User: Tyrosine stands out at this site, with three in a row on one loop. The target is a bacterial protein, the bacteriophage lysin domain-containing protein, or possibly one domain of it.

Target sequence: MKIDLLKYESYIKMIKNSVGSKMFRNLYLEINGKKIDATQNGKYSCAFFVSNVLLIWGLISEGHASVLSTIRDMEKSGWKKIAPDRAKAGDVIVWDKEKSSDKSYYYSREHYHNGFYIGGQKAISNSSNGKGVPIIHHWTYNNRRNIVAIYRYSKFK

Starting minibinder: MTEEEKMEYIADYMRKIAHPPLSELGEKAREFLEFLKKAKEEGLLPKEITEESIAEHVIEFVRYFFN

Predicted starting complex, target first:
Amino acid sequence: MKIDLLKYESYIKMIKNSVGSKMFRNLYLEINGKKIDATQNGKYSCAFFVSNVLLIWGLISEGHASVLSTIRDMEKSGWKKIAPDRAKAGDVIVWDKEKSSDKSYYYSREHYHNGFYIGGQKAISNSSNGKGVPIIHHWTYNNRRNIVAIYRYSKFK
Amino acid sequence: MTEEEKMEYIADYMRKIAHPPLSELGEKAREFLEFLKKAKEEGLLPKEITEESIAEHVIEFVRYFFN
Repeated sequence: MKIDLLKYESYIKMIKNSVGSKMFRNLYLEINGKKIDATQNGKYSCAFFVSNVLLIWGLISEGHASVLSTIRDMEKSGWKKIAPDRAKAGDVIVWDKEKSSDKSYYYSREHYHNGFYIGGQKAISNSSNGKGVPIIHHWTYNNRRNIVAIYRYSKFK
Repeated sequence: MTEEEKMEYIADYMRKIAHPPLSELGEKAREFLEFLKKAKEEGLLPKEITEESIAEHVIEFVRYFFN
């Protein structure tokens, strides 16, 4: 009798079950005695969502709040770039930068976005619009946002 | 240095320490604060960044480098 952990299948199920979850909306810092919410009720939670799902399954080394730091950890942890026409469920999508309306004093306000491909030209990513939770949507936002990279974990059984 | 050059000096440092992992987020915010204090001592701080507004600029660093 063999007993195996179905890591990939469990990972996929967790991604799909994340839809509507409030788990990723808030990350608090205290600066000069002032509590701030760094992810602003999910407005800035796309990488926080993706990276912490990856961390739960041991697919990266730690949690992140930034798309770029998540990518660096993924590359060190055995994730490989995949051509977009070869995307499969469980791959991580990186969408191109869009300008933010947020105030910035000294630097670019452009932000990458990331999420999970789930097959069928659909993705799950944390929405900054509405409730600030993971939602299912078309993987290119109906051709409104370019995919600039797709990553796959090389060591799934 | 002109005010614009001072602003770019600060922005260059922010870009160098941006996008830390969660485990380093507090450390990088403190490093930025210390950098601003040092820049003030050296006469390199733009006029827009005052002793009273330093905390707000650290908050902006945290806010705008998450994506």

How is each mutant judged?

Reply: Each is compared with the working design, the best binder so far. Structures and outcomes alike are computed, so every verdict rests on a predicted interface score rather than an experiment.

User: What do H19E and V62W do together? Binder His19 hydrogen-bonds to target Ser66 and, through backbone, Arg72, and touches Leu68. Binder Val62, in helix 3, meets target Leu29.

Reply: Predicted affinity falls, so neither is kept. Glu19 and Trp62 preserve those contacts, while binder Met14 loses target Tyr106. Tryptophan may be too bulky, but the pair leaves the cause open.

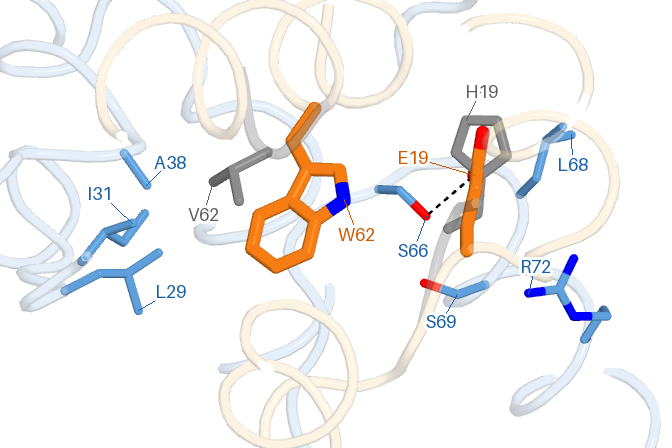
H19E and V62W, with old side chains gray, new ones orange and target residues, including Leu29, Ser66 and Arg72, blue. Each close-up shows one of several predicted models, with close polar atoms joined by dashes; only those that persist from model to model count as bonds in the text.

User: And L22A? Binder Leu22, in helix 2, nestles against target Leu27, Phe48, Gly63, His64 and Ala65, with a backbone hydrogen bond to Gly63.

Reply: The score is essentially unchanged, and leucine stays. Alanine retains the backbone bond and His64, while binder Leu25 reaches target Leu27, perhaps offsetting the lost packing.

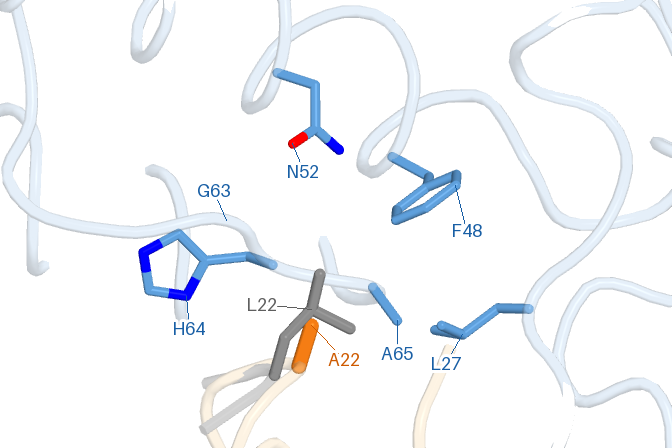
L22A beside target Leu27, Phe48, Gly63 and His64.

User: What about L22K, putting lysine into that same patch around target Phe48?

Reply: This is a poorer predicted binder and is dropped. It cannot be placed reliably on the target, so its contacts are unknown. Burying a charge there is plausibly costly.

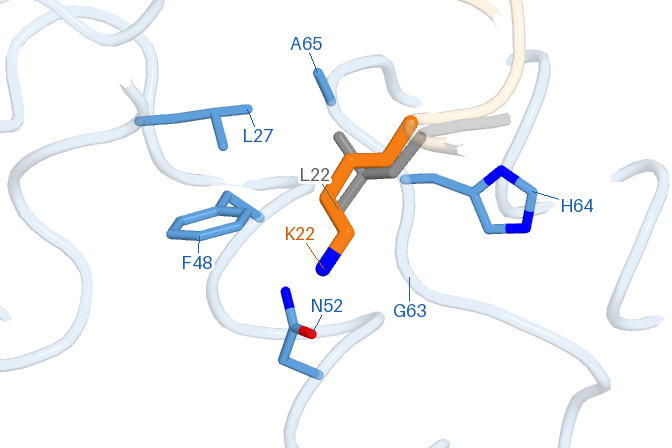
L22K with target Leu27, Phe48 and Asn52.

User: How do P20A and H57F fare? The binder's loop residue Pro20 grazes target Ser69, and its His57, in helix 3, rests against target Tyr105 and Tyr106.

Reply: They bring a predicted loss and are discarded. Ala20 remains peripheral, and Phe57 keeps only Tyr106. Either a looser loop or reduced tyrosine contact could be responsible.

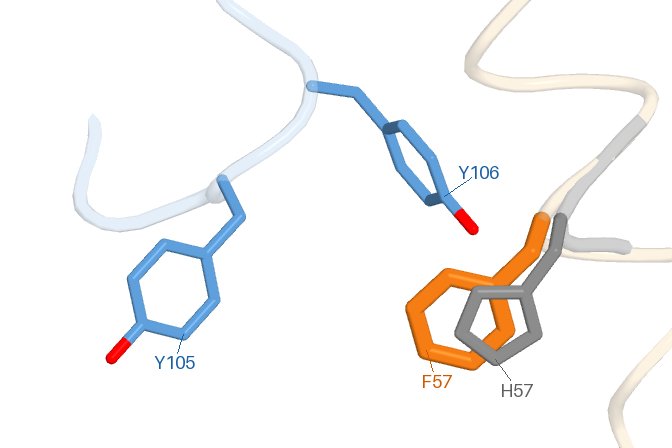
H57F beside target Tyr105 and Tyr106.

User: What happens with R63Y? Binder Arg63, in helix 3, hardly reaches target Gln40 and Tyr44.

Reply: Predicted affinity rises, making this the working design. Tyr63 lies against target Ile36 and Gln40, although binder His19 loses its bond to Ser66. The ring probably offers a better packing surface than flexible arginine.

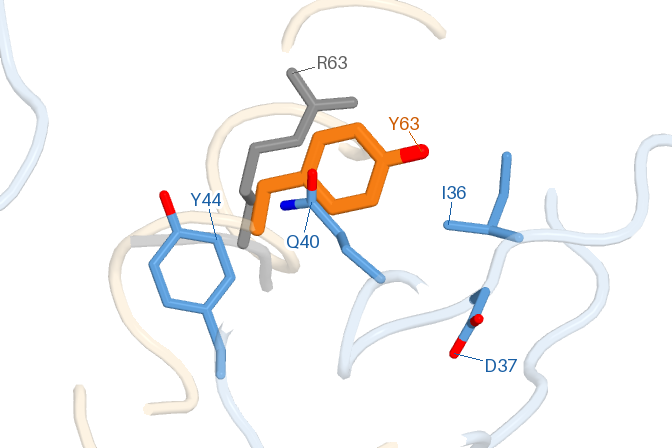
R63Y near target Ile36, Gln40 and Tyr44.

User: And H19N with V62R? Binder His19 still contacts target Ser66, Leu68 and Arg72, while binder Val62 now touches target Ala38.

Reply: The mutant is inferior by the score and is set aside. Asn19 hydrogen-bonds to Ser66 and Arg62 to target Tyr44, but the binder shifts, and its Leu22 and Leu25 leave target Leu27. The new bonds may not repay the disturbed packing.

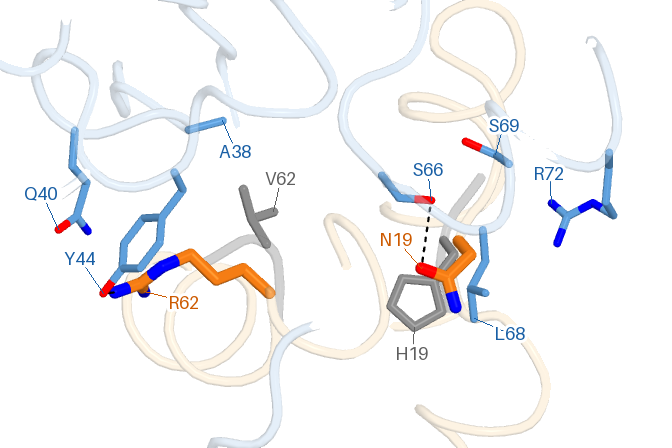
H19N and V62R with target Ala38, Tyr44 and Ser66.

User: What does F65Y do? Binder Phe65, in helix 3, sits against target Tyr106, Tyr107 and Ser108.

Reply: Predicted affinity holds about level, so phenylalanine remains. Tyr65 hydrogen-bonds to the backbones of Tyr106 and Ser108 but packs only against Tyr106, possibly an even trade.

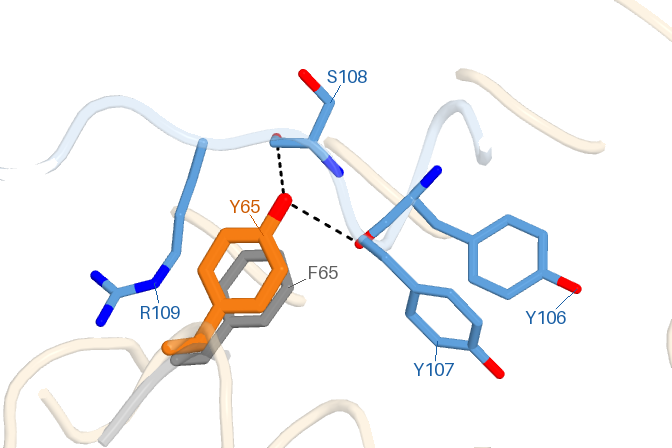
F65Y beside target Tyr106, Tyr107 and Ser108.

User: How about V62P, replacing the binder valine that touches target Ala38?

Reply: It is a predicted loss, and valine stays. Pro62 only brushes Ala38, the binder moves, and its Leu22 and Leu25 again lose target Leu27. Proline lacks a backbone hydrogen-bond donor and probably distorts helix 3.

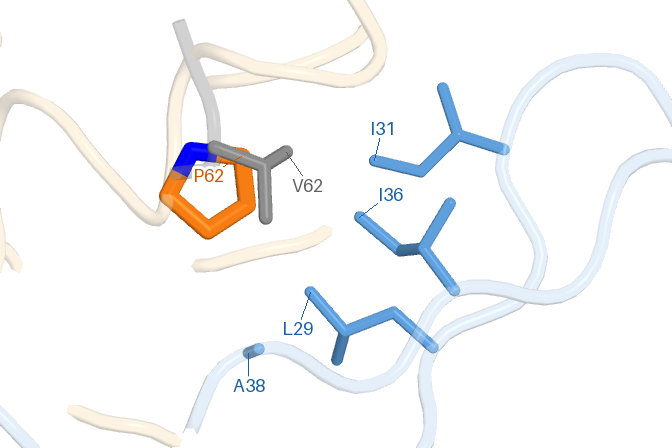
V62P near target Leu29, Ile31, Ile36 and Ala38.

User: What of M14I with H19D? Binder Met14, in helix 1, touches target Tyr106, and binder His19 meets target Ser66, Leu68 and Arg72.

Reply: This is a better predicted binder, and both mutations carry forward. Ile14 adds target Tyr107. Asp19 keeps the old contacts, hydrogen-bonds to Ser66 and forms a salt bridge with target Arg109. Binder Glu8 and His57 also gain bonds to target Tyr105 and Tyr107, respectively. Charge pairing and closer fit to the tyrosines may both help, but neither mutation is tested alone.

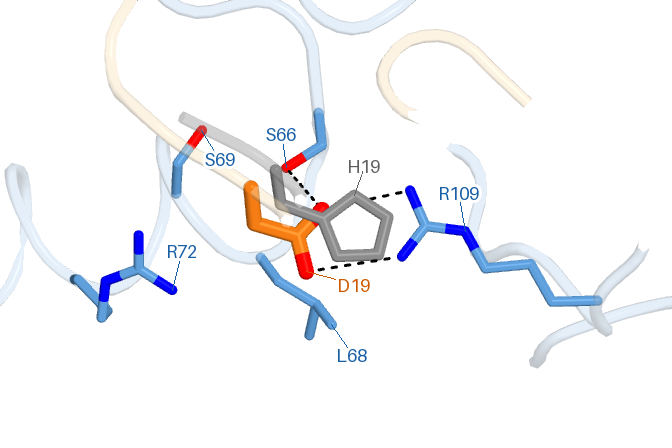
H19D with target Ser66, Arg72 and Arg109.

User: And L22F with I59V? Binder Leu22 occupies the patch by target Phe48, while binder Ile59, in helix 3, spans target Ile31 and Ile36.

Reply: Predicted affinity falls sharply, and both are rejected. Phe22 retains leucine's contacts and adds target Leu27, but Val59 loses Ile31, and helix 1 loses contacts with target Tyr105 and Tyr106. An oversized ring, a shortened side chain at 59, or both could be to blame.

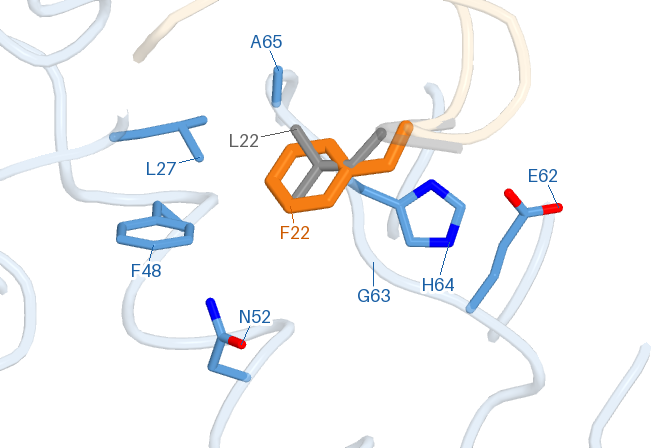
L22F among target Leu27, Phe48, His64 and Ala65.

User: What does L22S alone do to the leucine packed against target Phe48 and bonded to Gly63?

Reply: The predicted loss is large, so leucine remains. No dependable binding arrangement emerges. Since alanine is tolerated in the starting design, serine's polarity is a likelier problem than its size, though the backgrounds differ.

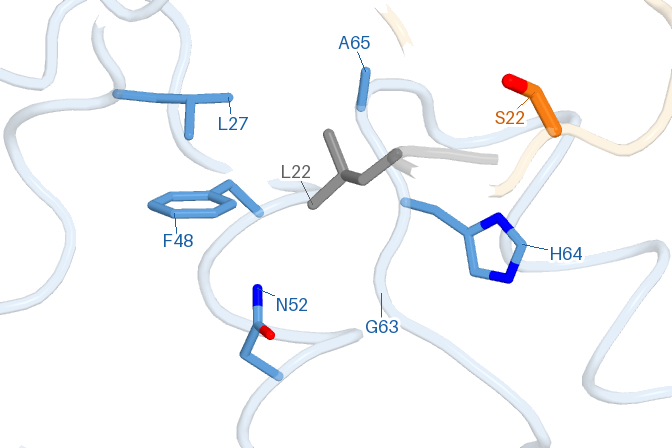
L22S, laid onto the earlier design's pose, with target Leu27, Phe48 and Gly63.

User: How about L22R with F66L? Binder Leu22 has those same contacts, and binder Phe66, in the closing loop, covers target Leu27, Ala38, Thr39 and Ala65.

Reply: The pair is far inferior by the score and is dropped. Arg22 keeps Gly63 and hydrogen-bonds to target Asn52 but abandons Phe48, His64 and Ala65. Leu66 retains only Ala38 and Ala65. Thinner packing at both positions probably outweighs the new bond.

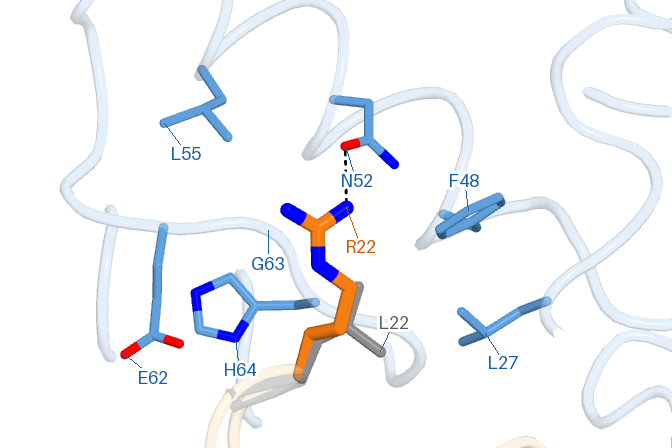
L22R near target Phe48, Asn52 and Gly63.

User: And N67M? The binder's terminal Asn67 touches target Tyr44 and makes a backbone hydrogen bond with Arg109.

Reply: The score scarcely moves, and asparagine stays. Met67 leans on Tyr44 and Arg109 without that bond, so packing may simply substitute for it.

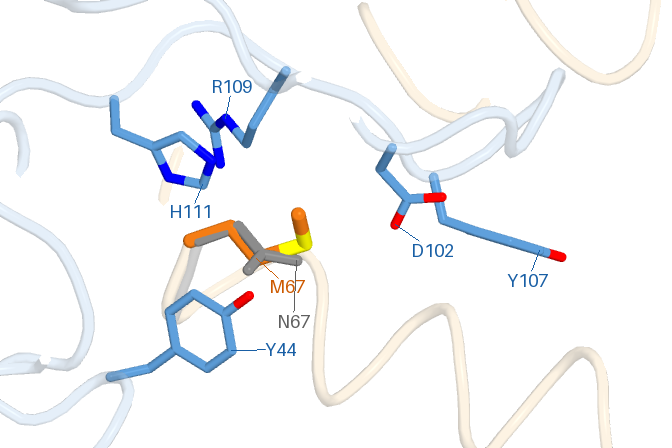
N67M beside target Tyr44, Arg109 and His111.

User: What about E8Q, where binder Glu8 in helix 1 hydrogen-bonds to target Tyr105?

Reply: Predicted affinity is about the same, and glutamate is retained. Gln8 also bonds to Tyr105, suggesting that this contact needs no charge.

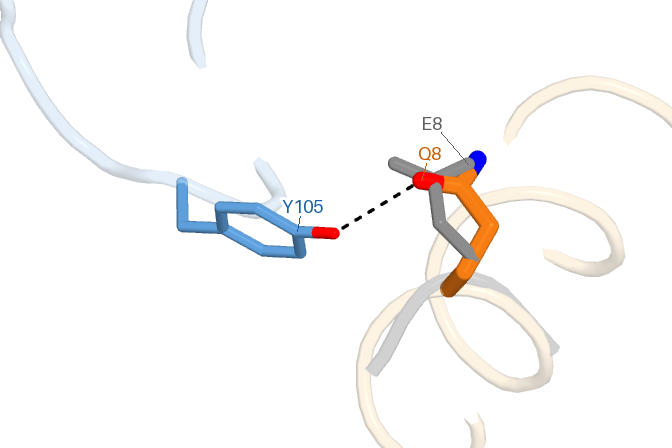
E8Q with target Tyr105.

User: How does A18Q fare? Binder Ala18, in the loop after helix 1, only skims target Arg109.

Reply: It is superior by the score and joins the working design. Gln18 lies against target Arg72, and binder Ala11 and Asn67 pick up target Tyr105 and His111, respectively, though Asn67 loses its Arg109 bond. The longer side chain probably reaches surface that alanine cannot.

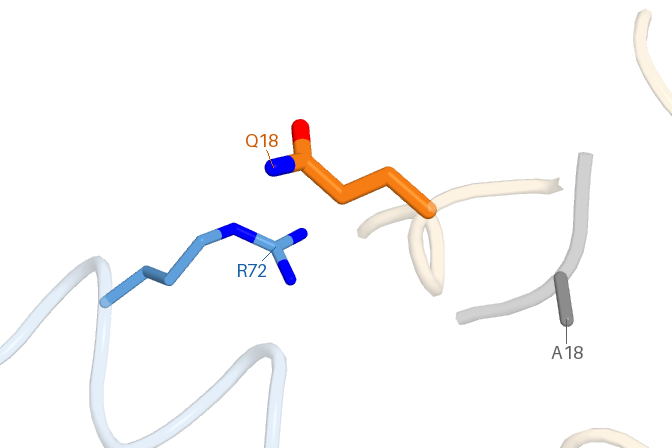
A18Q beside target Arg72, with the old binder laid onto the new pose.

User: And R15E? Binder Arg15, in helix 1, makes only glancing contact with target Tyr105.

Reply: It is roughly a tie, so arginine stays. Glu15 has no consistent partner on the target, which may explain why reversing the charge matters so little.

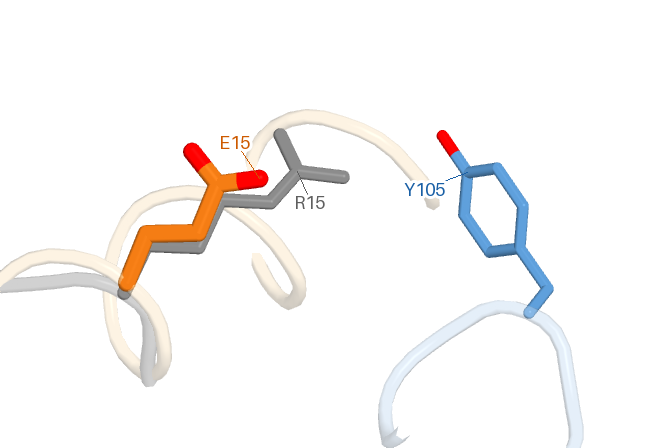
R15E with target Tyr105.

User: What do E60K and Y64I do? In helix 3, binder Glu60 touches target Tyr107 near the similarly charged Asp102. Binder Tyr64 meets target Tyr107 and Arg109, with a backbone bond to the latter.

Reply: Predicted affinity falls, and neither is adopted. The like-charge pairing disappears and both positions keep their other contacts, but binder Ala11 and Phe32 lose target Tyr105 and Tyr107, respectively. Removing the ring may loosen packing there, though the contacts do not settle the cause.

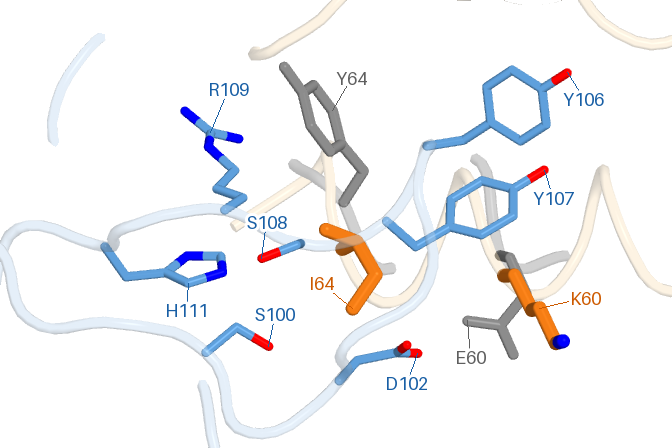
Y64I and E60K near target Asp102, Tyr107 and Arg109.

User: And P20S, where binder Pro20 just brushes target Ser69 and Arg72?

Reply: This is a poorer predicted binder, so proline stays. Ser20 hardly reaches Ser69, while binder Gln18 loses its packing against Arg72 and Asp19 its packing against target Ser66. Proline probably holds these neighbours in position.

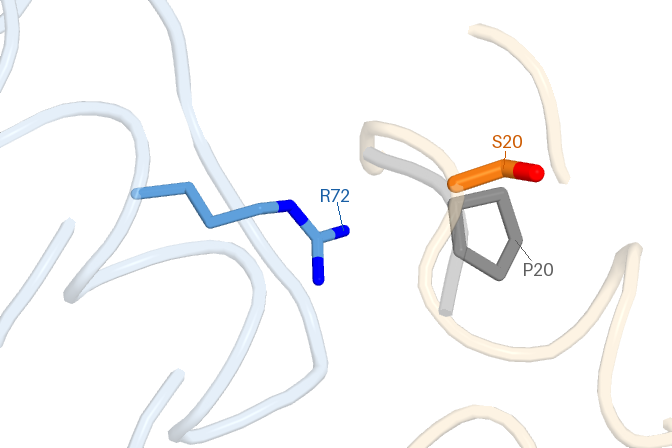
P20S with target Arg72.

User: Which design is best overall?

Reply: The one carrying M14I, A18Q, H19D and R63Y. It shows a large predicted gain over the start, with a confidently modelled interface.

Final sequence: MTEEEKMEYIADYIRKIQDPPLSELGEKAREFLEFLKKAKEEGLLPKEITEESIAEHVIEFVYYFFN

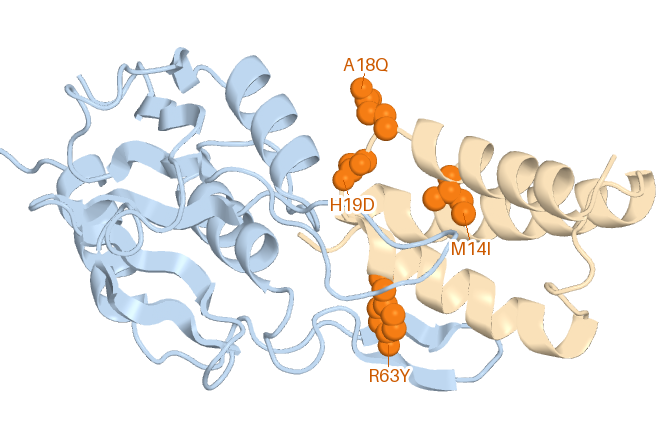
The whole final complex, with the target pale blue, the binder pale orange and side chains that differ from the start as orange spheres.

User: What does this target want from a binder?

Reply: The predictions favor broad coverage of the target's Tyr105 to Tyr107 loop. Binder Met7, Ile10, Ile14, Phe32, Ile49 and Tyr64 supply nonpolar or aromatic packing, while Glu8, Glu48 and His57 supply hydrogen bonds. Along the target's stretch from Ile31 to Gln40, they favor nonpolar binder Val58, Ile59 and Phe66, and tyrosine over arginine at 63.

In the binder's first loop, the favored arrangement is Gln18 reaching target Arg72, Asp19 pairing with target Arg109 and Ser66, and a rigid Pro20, although the gain with Asp19 is seen only alongside Ile14. Binder position 22 suits a modest nonpolar side chain near target Phe48, with its backbone bonded to Gly63.

The predictions argue against polar or charged residues at 22, serine at 20 and proline at 62. Bulky replacements at 22 or 62 also look unfavorable, though that evidence comes from paired mutations. A new hydrogen bond seems to offer little when it costs existing packing.